# A minibinder against epoxyqueuosine reductase QueH

The target is the bacterial enzyme epoxyqueuosine reductase QueH: MKILVHICCAPCAVYPFYKLKHDFEEVMGFWYNPNIHPFLEYQRRLEAVKVWAEKEEMRVIYRDEYDIKKFLRQVVYRESQRCLFCYYERLEKTAIFARRGKFDYFSSTLFLSPHQDQELLKTVIEAISKEYGVKPYLERIEGGWRKGIELSKKMKLYRQEYCGCIYSEEERYRKKYQEKRNR

The starting binder has 66 residues: QKKAGKLSAKVIKEIASYLKSFFSGGFPDDITSRFLIILLRNMSPDDYEKVKKEAGVSLDEFLSLQ

The site on QueH has a hydrophobic center formed by L84, F85 and Y88. On one side lie R73, Q74 and a loop bearing Y77, R78 and Q81. On the other, D117 leads into a helix that presents E119, L120, T123, A127, K130 and E131. The binder covers this surface with its first two helices and the loop between them.

Every structure described here is a model of the complex, and every outcome is a prediction drawn from such models rather than a measurement. Each step mutates the best design so far, called the template, and is compared with it.

## Step 1: I15H and Y18S

Together, I15H and Y18S are predicted to be strongly damaging. In the binder's first helix, Y18 hydrogen-bonds to the backbone of target Q74 and rests against R78, Q81, L84 and F85, while I15 grazes target L84 and T123. The mutant cannot be placed reliably on QueH, so its contacts are unknown. Serine probably leaves the ring's space empty, although the more polar histidine may also contribute. Neither mutation is kept.

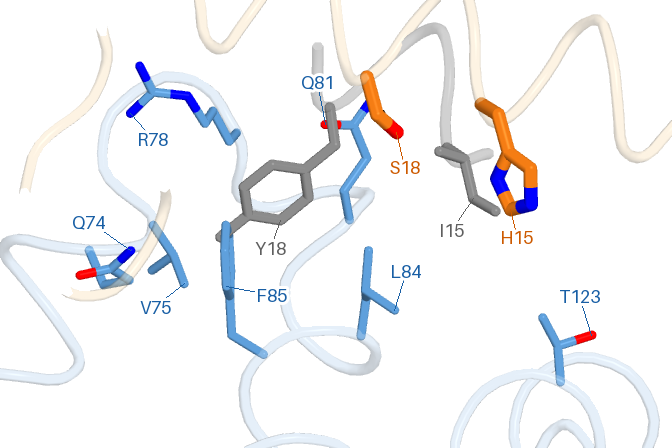
Y18S and I15H near target Q74, R78, L84, F85 and T123, with old side chains in gray, new ones in orange and target residues in blue. The close-ups each come from a single predicted structure, whose polar contacts are dashed; a bond that most other predictions lack is treated as absent in the text.

## Step 2: L7F and V11T

With L7F and V11T, computed binding goes down sharply. Binder F7 meets target T123, as the leucine does. Binder V11 lies against target E119, L120 and T123, and threonine exchanges this packing for a hydrogen bond to E119. Binder Y18 also loses touch with target Q81. The new bond may be poor compensation for nonpolar contact, but the bulkier F7 could share the blame. The template stays unchanged.

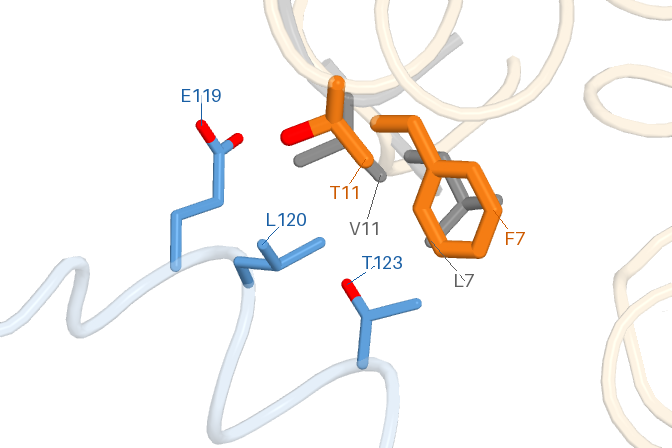
V11T and L7F beside target E119, L120 and T123.

## Step 3: E54V

E54V is predicted to be tolerated, leaving computed binding about level. The position lies in the binder's third helix, where neither glutamate nor valine makes lasting contact with QueH, which probably explains why removing the charge matters so little. The mutation is not carried forward.

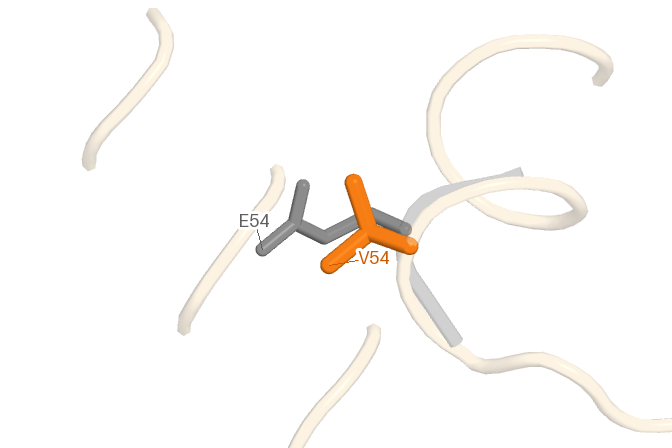
E54V, with no target residue near enough to be drawn.

## Step 4: T32L

T32L is predicted to be damaging. In the binder's connecting loop, T32 hydrogen-bonds to target Q74. Leucine has no hydroxyl and only brushes that glutamine, and the neighboring binder residue I31 loses its contact with Q74 too. A small polar side chain seems to suit this spot better, and threonine stays.

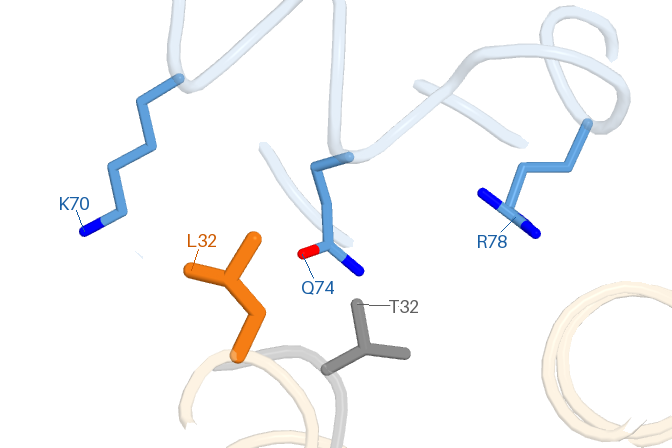
T32L with target K70, Q74 and R78.

## Step 5: Y18R and L39E

Computed binding falls steeply when Y18R is paired with L39E. Both original residues contact target L84, Y18 from the binder's first helix and L39 from its second. No dependable arrangement emerges for the mutant complex. A likely reason is the cost of burying charged groups at a hydrophobic center, though this step cannot apportion it between the mutations. Both are dropped.

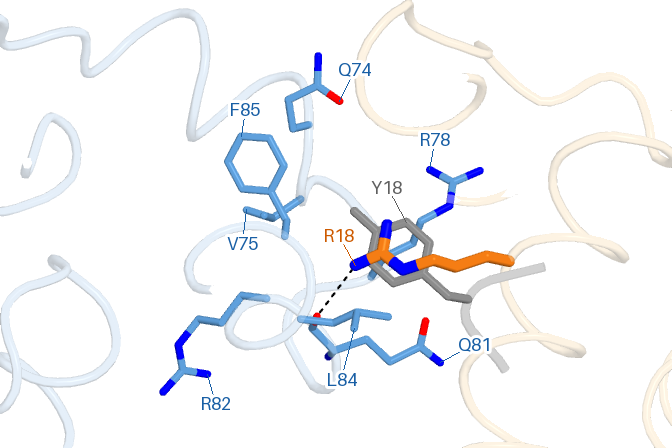
Y18R amid target Q74, R78, Q81, R82, L84 and F85.

## Step 6: K10Y and Y18R

The combination of K10Y and Y18R is predicted to be damaging. Binder R18 keeps the hydrogen bond to the backbone of target Q74, but gives up Q81, L84 and F85 and sets a positive charge beside target R78. At binder position 10, salt bridges to target D117 and E119 give way to tyrosine packing and a hydrogen bond to D117. Binder S17 gains a hydrogen bond to target Q81.

Arginine appears to reproduce the polar role of Y18 without the fit of its ring. The milder loss than in step 5 hints that L39E is costly, unless K10Y cushions the change here. The template is retained.

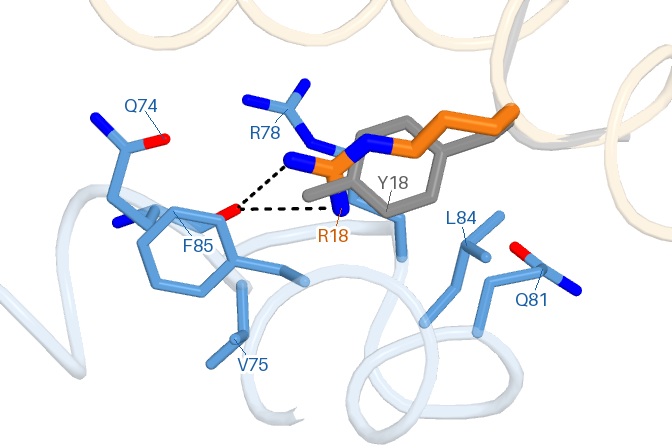
Y18R facing target Q74, R78, Q81, L84 and F85.

## Step 7: K10S and V11T

K10S with V11T lowers computed binding. The short, neutral serine forfeits the lysine's salt bridges to target D117 and E119, and binder T11 again trades packing for a hydrogen bond to E119. The backbone of binder S8 gains a bond to that glutamate, but binder I31 and R41 part from target F85 and E131, respectively. Both designs containing T11 do worse, which suggests a preference for valine without isolating it. The pair is discarded.

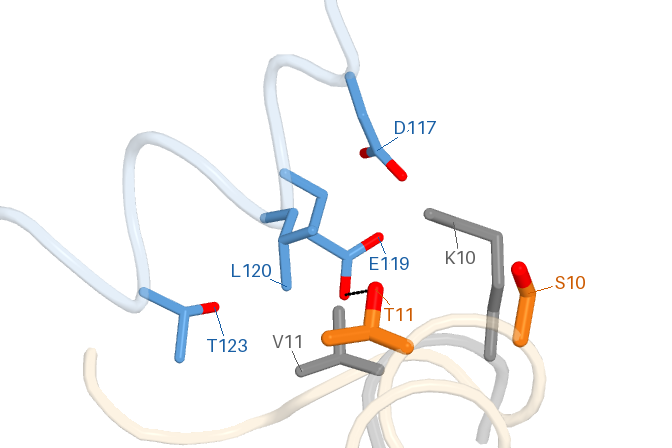
V11T and K10S next to target D117, E119, L120 and T123.

## Step 8: S17L, G25S and D29P

The triple mutation S17L, G25S and D29P is predicted to be advantageous. In the binder's first helix, L17 keeps the contact with target Q81 using a larger nonpolar surface, and S25 forms a hydrogen bond to target R78 where glycine has no stable contact. In the loop, P29 surrenders the aspartate's hydrogen bond to target Q74.

The surroundings adjust as well. Binder D30 forms a salt bridge with target R73, binder Y18 adds a bond to target Q74, and the backbone of binder S21 bonds to target R78. Meanwhile binder I31 leaves target F85, and the side chain of binder T32 releases Q74. Proline may stiffen the loop in a useful shape, but no single mutation can be credited. This design becomes the template.

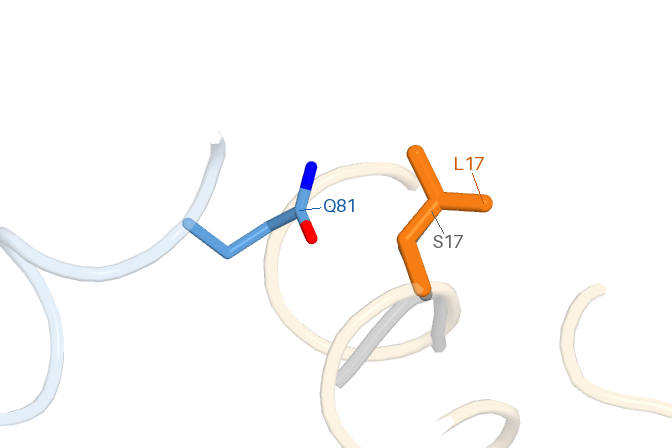
S17L alongside target Q81.

## Step 9: K10R, S21D and I31D

Computed binding goes down with K10R, S21D and I31D. Binder R10 forms salt bridges with target D117 and E119, so it looks the least disruptive. Binder D21 touches target Y77 but lacks the serine's hydrogen bonds to R78 and the Y77 backbone. Binder D31 abandons the isoleucine's contacts with target R73 and Q74, and the salt bridge from binder D30 disappears. These losses plausibly outweigh any benefit from arginine, and none of the mutations is kept.

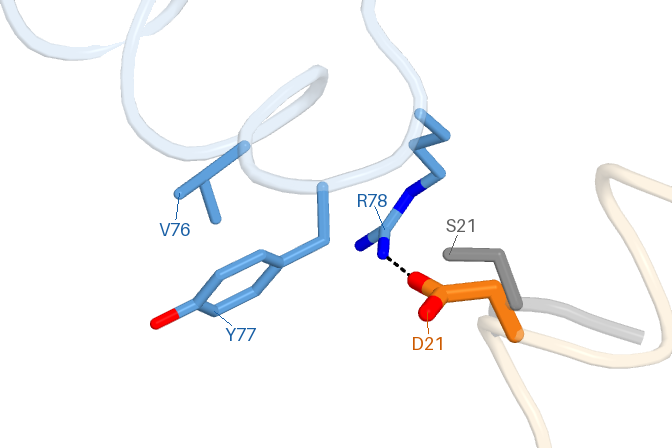
S21D beside target V76, Y77 and R78.

## Step 10: F35M

F35M is predicted to be severely damaging. From the binder's second helix, methionine reaches the same target residues as phenylalanine, L84, F85 and Y88, so the local contacts alone do not explain the result. A flexible chain may fill this aromatic patch less well than a rigid ring. Farther off, the bonds that binder Y18, S21 and D30 gain in step 8 vanish, while I31 and T32 recover their earlier contacts. F35 remains in the template.

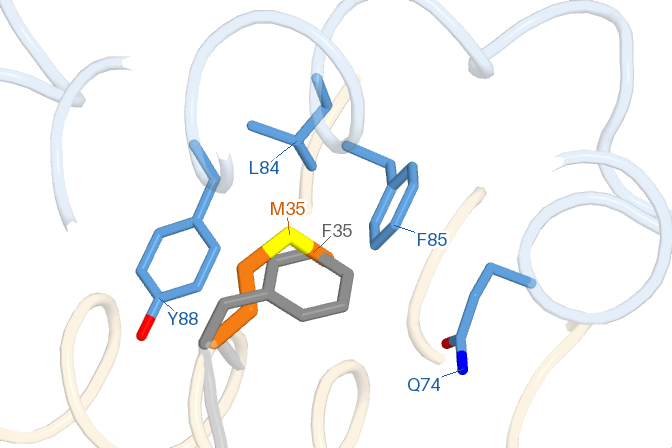
F35M against target Q74, L84, F85 and Y88.

## Step 11: S21D

On its own, S21D sends computed binding far down. An aspartate might seem a natural partner for target R78, yet it only leans against the arginine and forms no salt bridge. The serine's hydrogen bonds to target Y77 and R78 are lost, as is the bridge from binder D30 to target R73. The site probably calls for a compact hydroxyl, which can both donate and accept hydrogen bonds. Why the same mutation costs less among its companions in step 9 is unclear. Serine is kept.

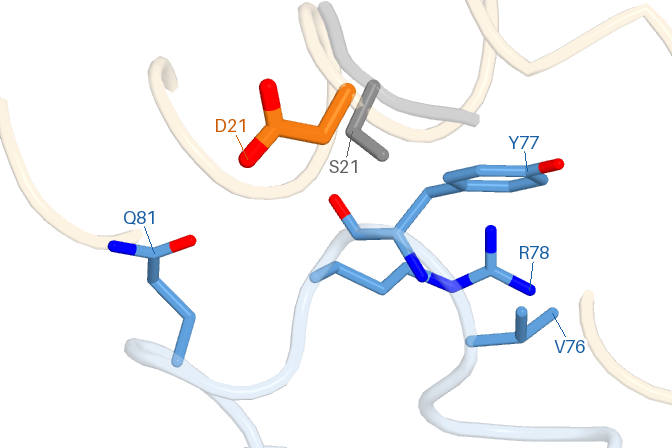
S21D with target V76, Y77, R78 and Q81.

## Step 12: L39V

The conservative mutation L39V is predicted to be damaging. Binder L39 spans target L84 and V124, whereas valine reaches neither and merely skims A127. Hydrophobic character alone is apparently insufficient without the length to cross the gap, and the template keeps leucine.

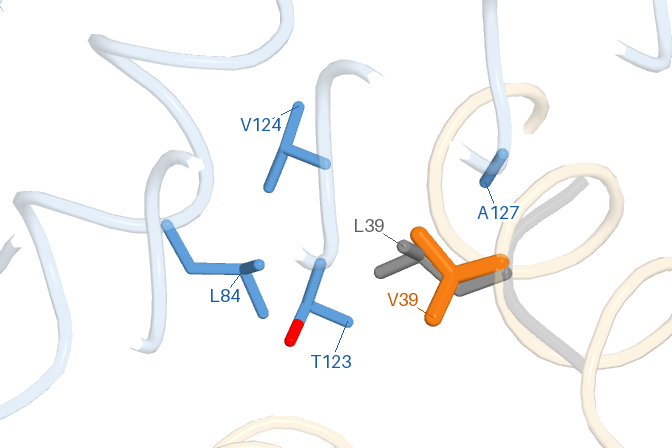
L39V near target L84, T123, V124 and A127.

## Step 13: N42H

With N42H, computed binding goes up. In the binder's second helix, N42 contacts target A127 and K130 and hydrogen-bonds to E131. Histidine preserves these interactions and adds packing against E131, although a backbone hydrogen bond to K130 is lost. Its ring seems to offer more surface while remaining polar enough for this charged edge. H42 joins the template.

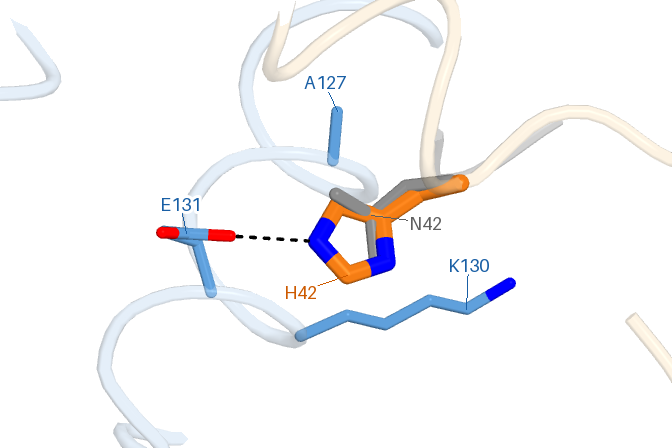
N42H beside target A127, K130 and E131.

## Step 14: T32I

T32I is predicted to be highly damaging. In the current template, binder T32 holds target Q74 through a backbone hydrogen bond, while isoleucine makes no persistent contact. Binder V11, Y18 and S21 also lose their respective contacts with target L120, F85 and Y77. Taken with T32L, this suggests that a larger nonpolar residue disturbs the loop and the seating of the first helix. The mutation is set aside.

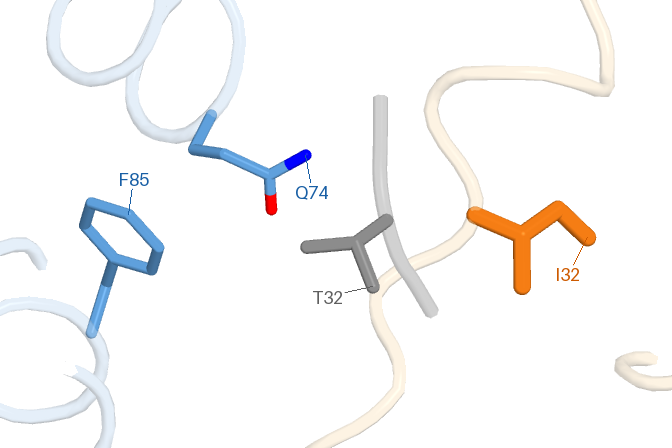
T32I near target Q74 and F85.

## Step 15: R34K and F35W

R34K and F35W together are predicted to be advantageous. Binder W35 retains the contacts with target L84, F85 and Y88 and adds a hydrogen bond to Q74, presumably through its indole NH. Binder K34 loses the arginine's salt bridges to target E92 and E131 and its hydrogen bond to Y132. Binder I31 picks up target K70, while binder I38 and L39 slip from target A127 and V124. The larger ring may more than repay these losses, but neither mutation is tested alone. Both are carried forward.

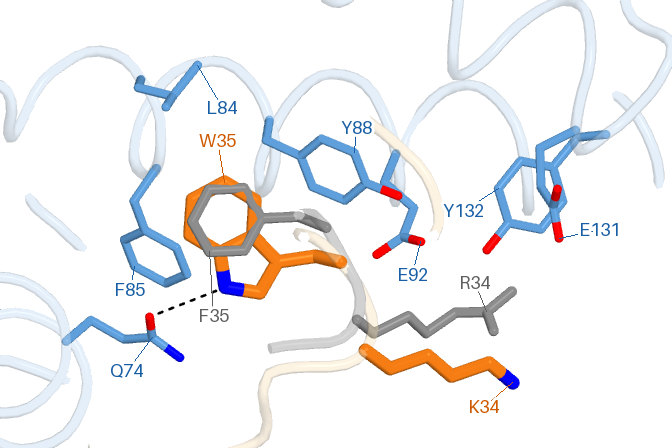
F35W and R34K among target Q74, L84, F85, Y88, E92, E131 and Y132.

## The resulting design

The best design is that of step 15, carrying S17L, G25S, D29P, R34K, F35W and N42H: QKKAGKLSAKVIKEIALYLKSFFSSGFPPDITSKWLIILLRHMSPDDYEKVKKEAGVSLDEFLSLQ

Its computed binding is far better than that of the starting binder, and its interface is modeled with confidence.

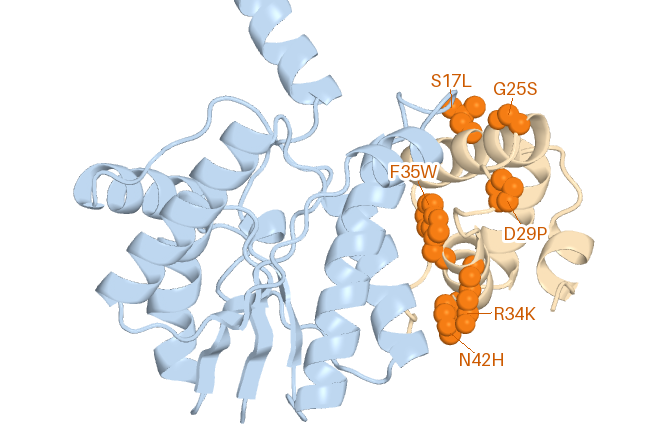
The whole final complex, with QueH in pale blue, the binder in pale orange and side chains that differ from the start as orange spheres.

## What QueH asks of a binder

The predictions favor aromatic rings over target L84, F85 and Y88: tyrosine at binder position 18 and tryptophan or phenylalanine at 35, supported by a side chain as long as leucine at 39. Toward target Q74, Y77 and R78, they favor small hydroxyl-bearing binder residues, serine at 21 and threonine at 32, with L17, S25 and P29 beneficial as a group. Along the opposite target helix, they favor histidine at binder position 42 and, less certainly, valine at 11 and a positive charge at 10. The salt bridges of binder R34 appear dispensable when W35 is present.

The predictions disfavor replacing the central rings with flexible or small side chains, shortening residue 39, and placing bulky aliphatic groups at 32. They also argue against charges at the hydrophobic center and against aspartate at 21, even with a target arginine close by.